Biochemist: How does a nanobody grip a mostly helical surface where acidic and basic side chains sit among small hydrophobic patches? The target is a polymerase beta nucleotidyltransferase domain-containing protein from Nitrospiraceae.

Target sequence: MGIARMQTNQVVGQNVLSLVEQKVRELARTILASESYVKIFVFGSQATGRSVTRSDIDLGIDVGHPIAPEDLAAIREALDGLPILQRVDVVDFSSVDETFKAVALQKIKNVYERQAA

Starting nanobody: EVQLVESGGRLVRTGGSLRLSCAASGDLSRFFLVGWFRQAPGKEREVVAEIDIKRGSAWHADFVKGRFTISRDNAKNTVYLQMNSLKPEDTAVYYCAAKRLGQLWETAQHWGQGTQVTVSS

Structural biologist: Any charge it buries needs a partner to make up for lost water. The structures and binding effects here are a model's plausible estimates, with nothing measured. Numbering runs sequentially along each chain, without an antibody scheme, and each mutant is compared with the parent, the best design so far.

Biochemist: Does the E50Y mutant retain less affinity than the parent?

Structural biologist: Yes, it is predicted to retain less. Glu50 in the binder's CDR2 forms a salt bridge with target Arg29. Tyrosine cannot supply that negative charge, which may be why the mutant has no reliable pose.

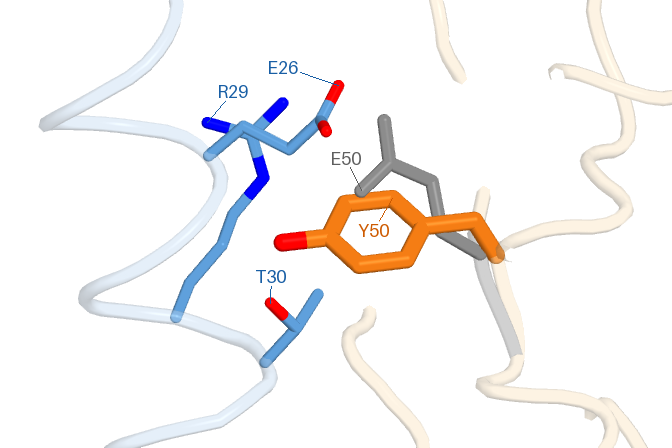
E50Y overlaid on the parent's pose, with the old side chain gray, the new one orange, and target Glu26, Arg29 and Thr30 blue. Each close-up shows one of several predicted models, with close polar atoms joined by dashes; the text counts only contacts that most of the models share.

Biochemist: If we swap in E50F, does the binder hold on any differently?

Structural biologist: Yes, in the model it loses hold, again without a convincing placement. Rings with and without a hydroxyl both fall short, suggesting that target Arg29 prefers a carboxylate here.

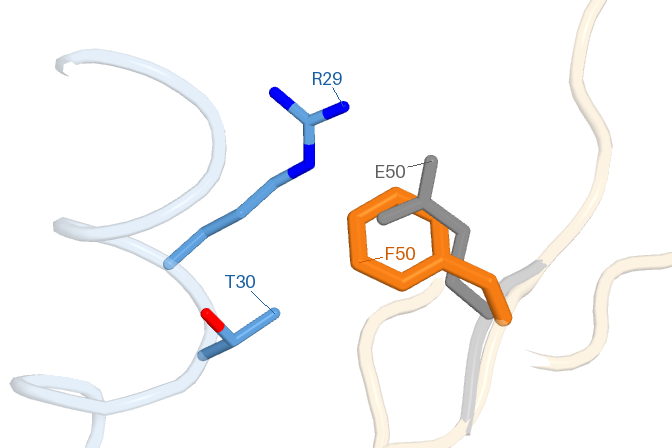
E50F overlaid on the parent's pose, near target Arg29 and Thr30.

Biochemist: Tell me whether F32H+L33N+S57N+W105Y affects binding.

Structural biologist: It seems to: predicted binding weakens. In the parent's CDR1, Phe32 rests against target Glu26, Thr30 and Ile31, and Leu33 against that same glutamate; binder Ser57 and Trp105 only graze the surface. A more polar CDR1 may pack less well, but the pose is uncertain and no single replacement can be blamed.

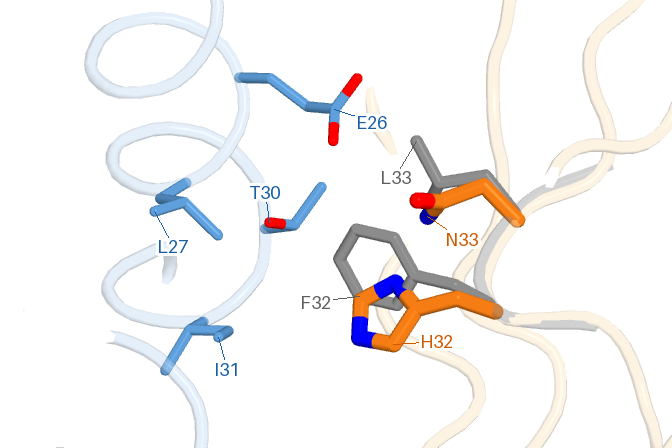
F32H+L33N on the parent's pose, with target Glu26, Leu27, Thr30 and Ile31.

Biochemist: Will the target be bound less tightly after K99H?

Structural biologist: Yes, less tightly by prediction. Lys99 in CDR3 pairs with target Glu26, although it also lies near the like charge of target Lys23. The mutant cannot be placed reliably; histidine, shorter and mostly neutral, probably sacrifices more attraction than it relieves repulsion.

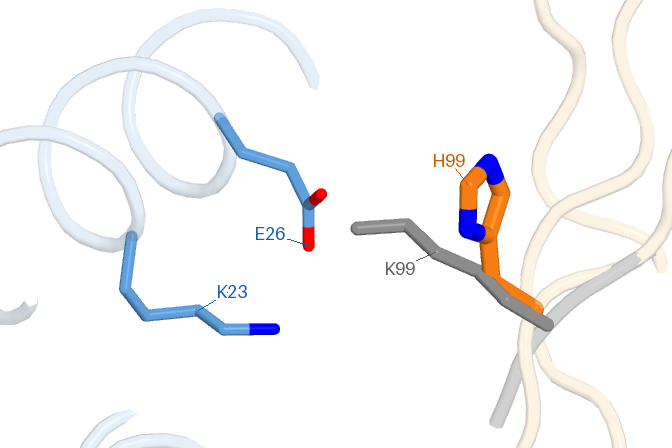
K99H on the parent's pose, with target Lys23 and Glu26.

Biochemist: If the parent acquires Q103E, which way does binding move?

Structural biologist: Sharply upward, the model predicts, and this mutant becomes the parent. Either residue at this CDR3 position makes a backbone hydrogen bond to target Lys23, so the contacts don't explain the gain. Longer-range attraction between the new carboxylate and that lysine is one possibility.

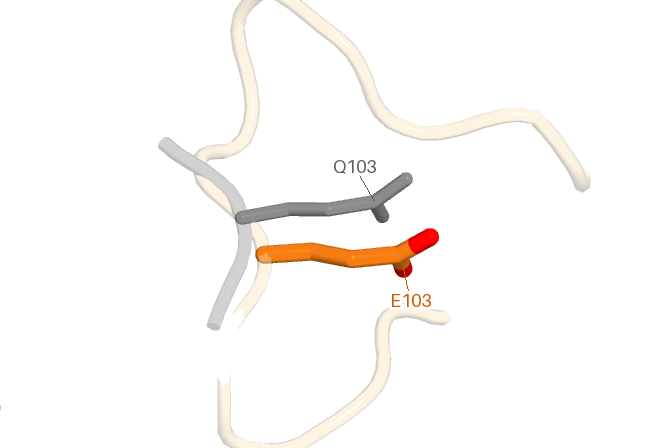
Q103E, with no target residue close enough to be drawn.

Biochemist: Is binding enhanced by G102T?

Structural biologist: Yes, predicted binding is enhanced, and Thr102 joins the parent. The CDR3 glycine only skims the target, whereas threonine lies against target Glu77 and Gly81. It plausibly fills a gap and may also stiffen the loop.

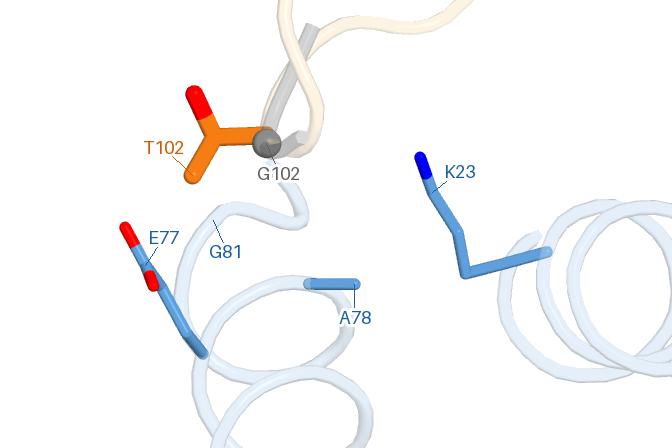
G102T beside target Lys23, Glu77, Ala78 and Gly81.

Biochemist: Does L101A leave less affinity than the parent has?

Structural biologist: Yes, computed affinity falls. Binder Leu101 covers Ala74, Glu77 and Ala78 on a target helix. Alanine keeps the backbone hydrogen bond to target Lys23 but reaches only Ala78 of that patch, so the lost packing probably matters.

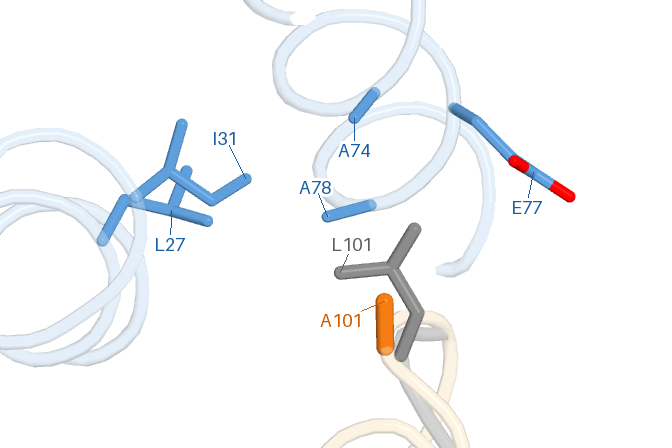
L101A with target Ala74, Glu77 and Ala78.

Biochemist: With D52Y+I53T+A58T+L104F, does the binder hold on differently?

Structural biologist: Yes, its predicted hold is far weaker. Binder Tyr52 gains packing against target Thr30 and Ile31, while Phe104 adds target Leu19 and Lys23 to leucine's partners, Gln22 and Leu82. Binder positions 53 and 58 make no lasting contact before or after. However, the pose shifts and binder Phe32 loses its packing. Added bulk or altered CDR2 shape could be responsible; this mutant cannot separate them.

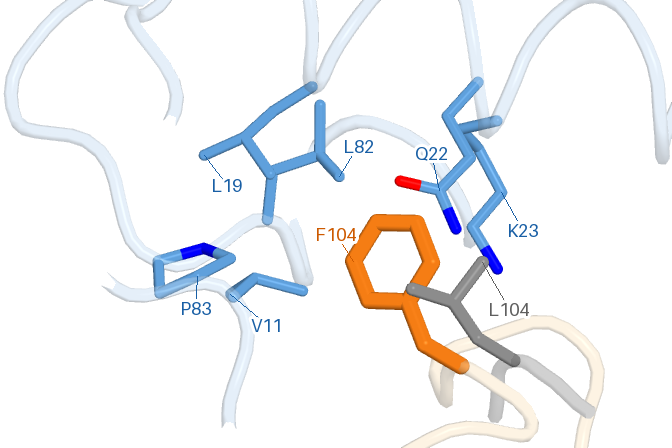
L104F among target Leu19, Gln22, Lys23 and Leu82.

Biochemist: Tell me whether F32Y changes binding.

Structural biologist: Apparently so: modelled binding weakens. Tyrosine still lies against target Thr30 and Ile31 and adds a hydrogen bond to that threonine, but no longer packs against target Glu26. The new bond may not repay the cost of stripping water from the hydroxyl.

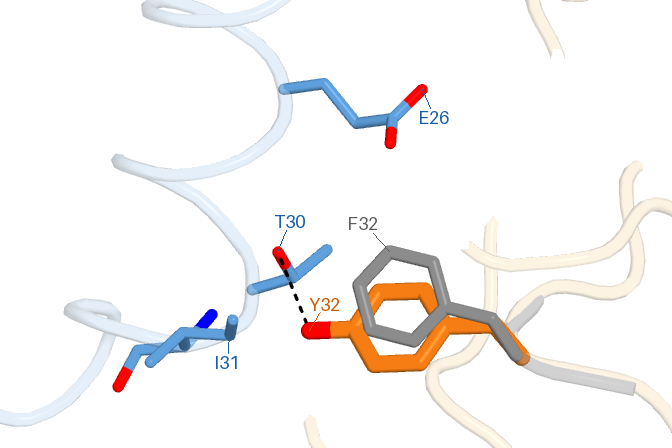
F32Y beside target Glu26, Thr30 and Ile31.

Biochemist: Is the target bound less tightly after L101D?

Structural biologist: Yes, much less tightly in the prediction, and no dependable pose emerges. Aspartate would bring a negative charge to leucine's place beside target Ala74, Ala78 and acidic Glu77. Repulsion and desolvation probably compound the loss of packing seen with alanine.

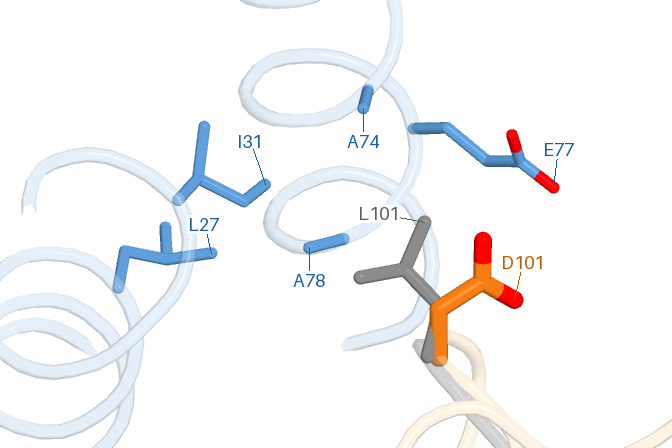
L101D on the parent's pose, near target Ala74, Glu77 and Ala78.

Biochemist: Suppose the parent acquires D52H+W59D+T102R+E103W. Where does binding go?

Structural biologist: Steeply downward, according to the model, with the placement unresolved. Binder Asp52 is marginal, but Trp59 lies against target Arg29, and Thr102 and Glu103 are both earlier gains. Losing that ring while crowding CDR3 with large side chains could hurt, though the individual shares are unknown.

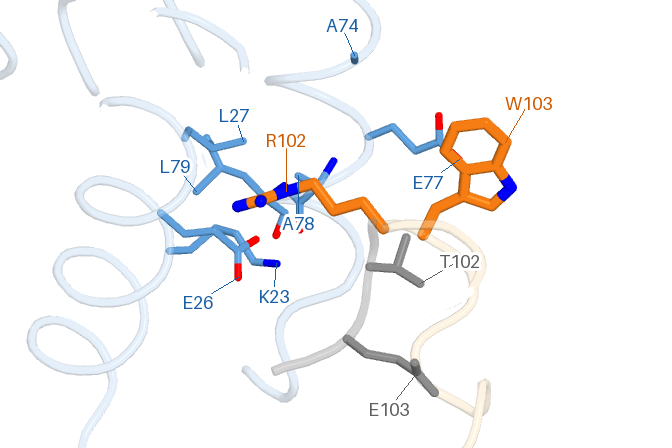
T102R+E103W on the parent's pose, with target Lys23, Glu26, Glu77 and Ala78.

Biochemist: Does F32N enhance binding?

Structural biologist: No, predicted binding is essentially unaltered, and the parent keeps Phe32. Asparagine makes no persistent contact. Meanwhile, binder Asp52 settles against target Thr30, and binder Leu101 trades target Ala74, Glu77 and Ala78 for Glu26 and Thr30. That rearrangement may compensate for the missing ring.

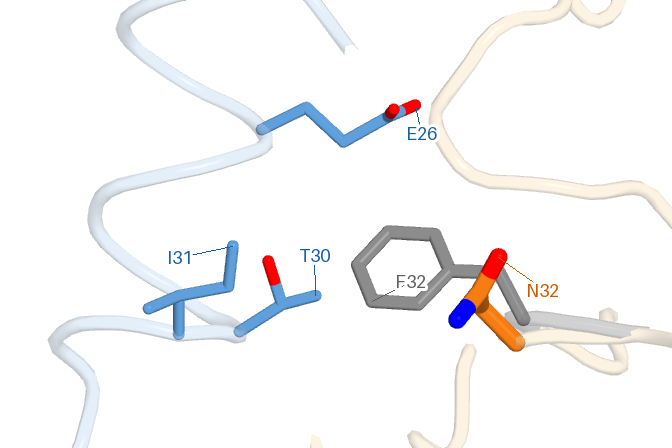
F32N with target Glu26, Thr30 and Ile31.

Biochemist: Does the S57D mutant retain less affinity?

Structural biologist: No, about the same is expected, so the parent stands. Ser57 in CDR2 only brushes target Thr30 and Ala33, and aspartate finds no steady partner, so little seems to be at stake.

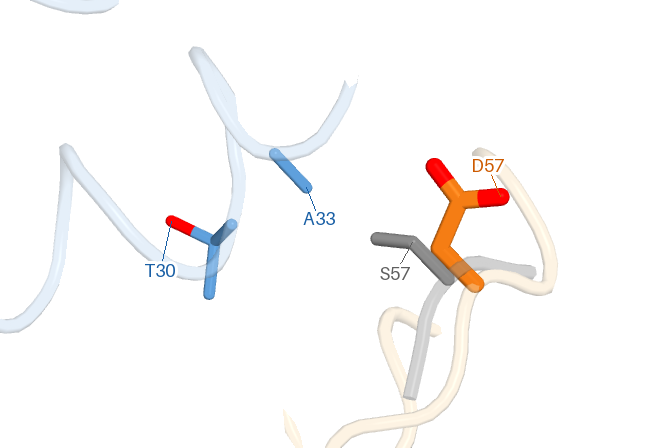
S57D near target Thr30 and Ala33.

Biochemist: If we swap in D52S, does the hold change?

Structural biologist: Not really; the computed hold is much as before, and Asp52 stays in the parent. It scarcely reaches target Thr30, and serine makes no stable contact, suggesting that this carboxylate contributes little.

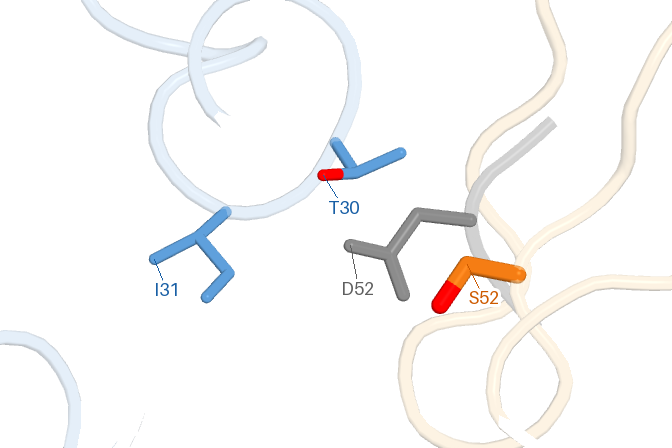
D52S near target Thr30 and Ile31.

Biochemist: Tell me whether R55T+W59S+K99H+E103Y affects binding.

Structural biologist: It seems to: predicted binding weakens greatly, leaving no trustworthy pose. The replacements remove the salt-bridge partners of target Asp71 and Glu26, the ring against target Arg29, and the binder's Glu103. Lost charge complementarity is a reasonable explanation for the set as a whole.

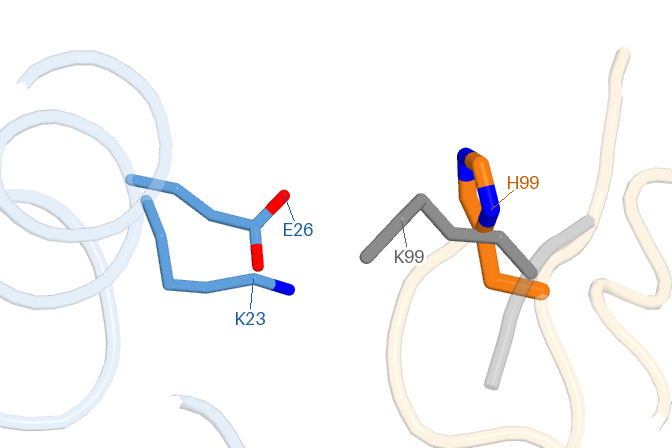
K99H overlaid on the parent's pose, beside target Lys23 and Glu26.

Biochemist: Will the target be held less tightly after R55I?

Structural biologist: Yes, far less tightly, the model suggests. Arg55 in CDR2 both leans on target Ile31 and forms a salt bridge with target Asp71. The mutant's pose is uncertain, but isoleucine has neither the reach nor the charge, and hydrophobicity alone seems insufficient.

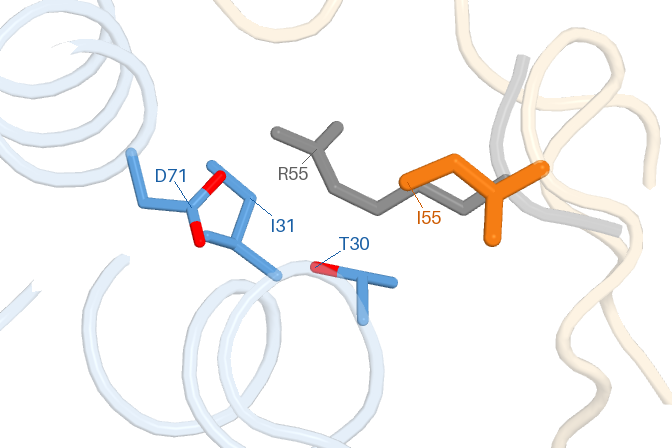
R55I on the parent's pose, with target Thr30, Ile31 and Asp71.

Biochemist: Which direction would binding move with D52Y+A58T+E106L+Q109K?

Structural biologist: Upward, by prediction, and all four are kept. Binder Tyr52 covers target Thr30 and Ile31, while binder Arg55 leaves that isoleucine but keeps its salt bridge. In CDR3, Leu106 exchanges glutamate's hydrogen bond to target Gln22 for packing against target Gln10, and Leu104 gains contact with target Lys23. Binder positions 58 and 109 still have no steady partner.

Extra packing may explain the gain, though no replacement is isolated. Since D52Y and A58T are tolerated here, the earlier loss with them may involve I53T or L104F.

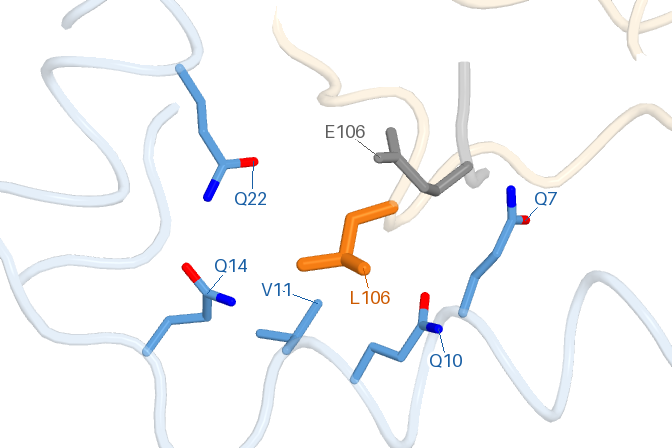
E106L among target Gln7, Gln10, Val11, Gln14 and Gln22.

Biochemist: Which design is best overall?

Structural biologist: That mutant, which carries D52Y+A58T+G102T+Q103E+E106L+Q109K relative to the start. It is predicted to bind far better than the starting nanobody, with a confidently modelled interface.

Its sequence: EVQLVESGGRLVRTGGSLRLSCAASGDLSRFFLVGWFRQAPGKEREVVAEIYIKRGSTWHADFVKGRFTISRDNAKNTVYLQMNSLKPEDTAVYYCAAKRLTELWLTAKHWGQGTQVTVSS

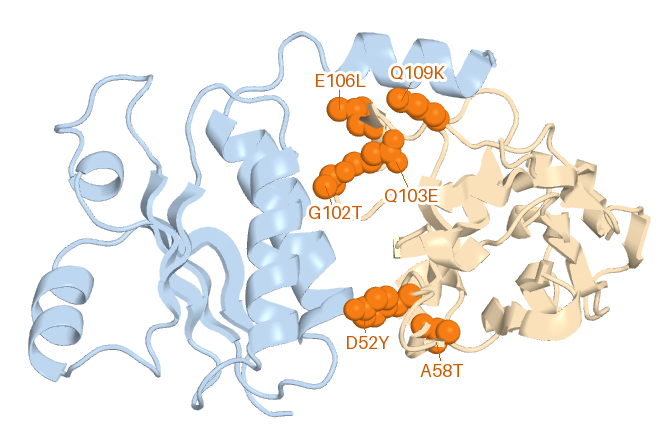
The whole final complex, with the target pale blue, the binder pale orange, and side chains that differ from the start as orange spheres.

Biochemist: So what does this target want from a binder?

Structural biologist: The predictions favor matched charges: binder Glu50, Arg55 and Lys99 facing target Arg29, Asp71 and Glu26, respectively. In CDR3 they favor hydrophobic Leu101 and compact Thr102 against the helix around target Glu77, with acidic Glu103 alongside. Binder Phe32, Leu33, Tyr52, Trp59, Leu104 and Leu106 supply surrounding packing, though most are not tested singly and position 32 also tolerates asparagine.

They argue against aromatics at binder position 50, isoleucine at 55, histidine at 99, a small or acidic residue at 101, and tyrosine at 32. Added packing looks useful when the salt bridges and the overall pose survive it.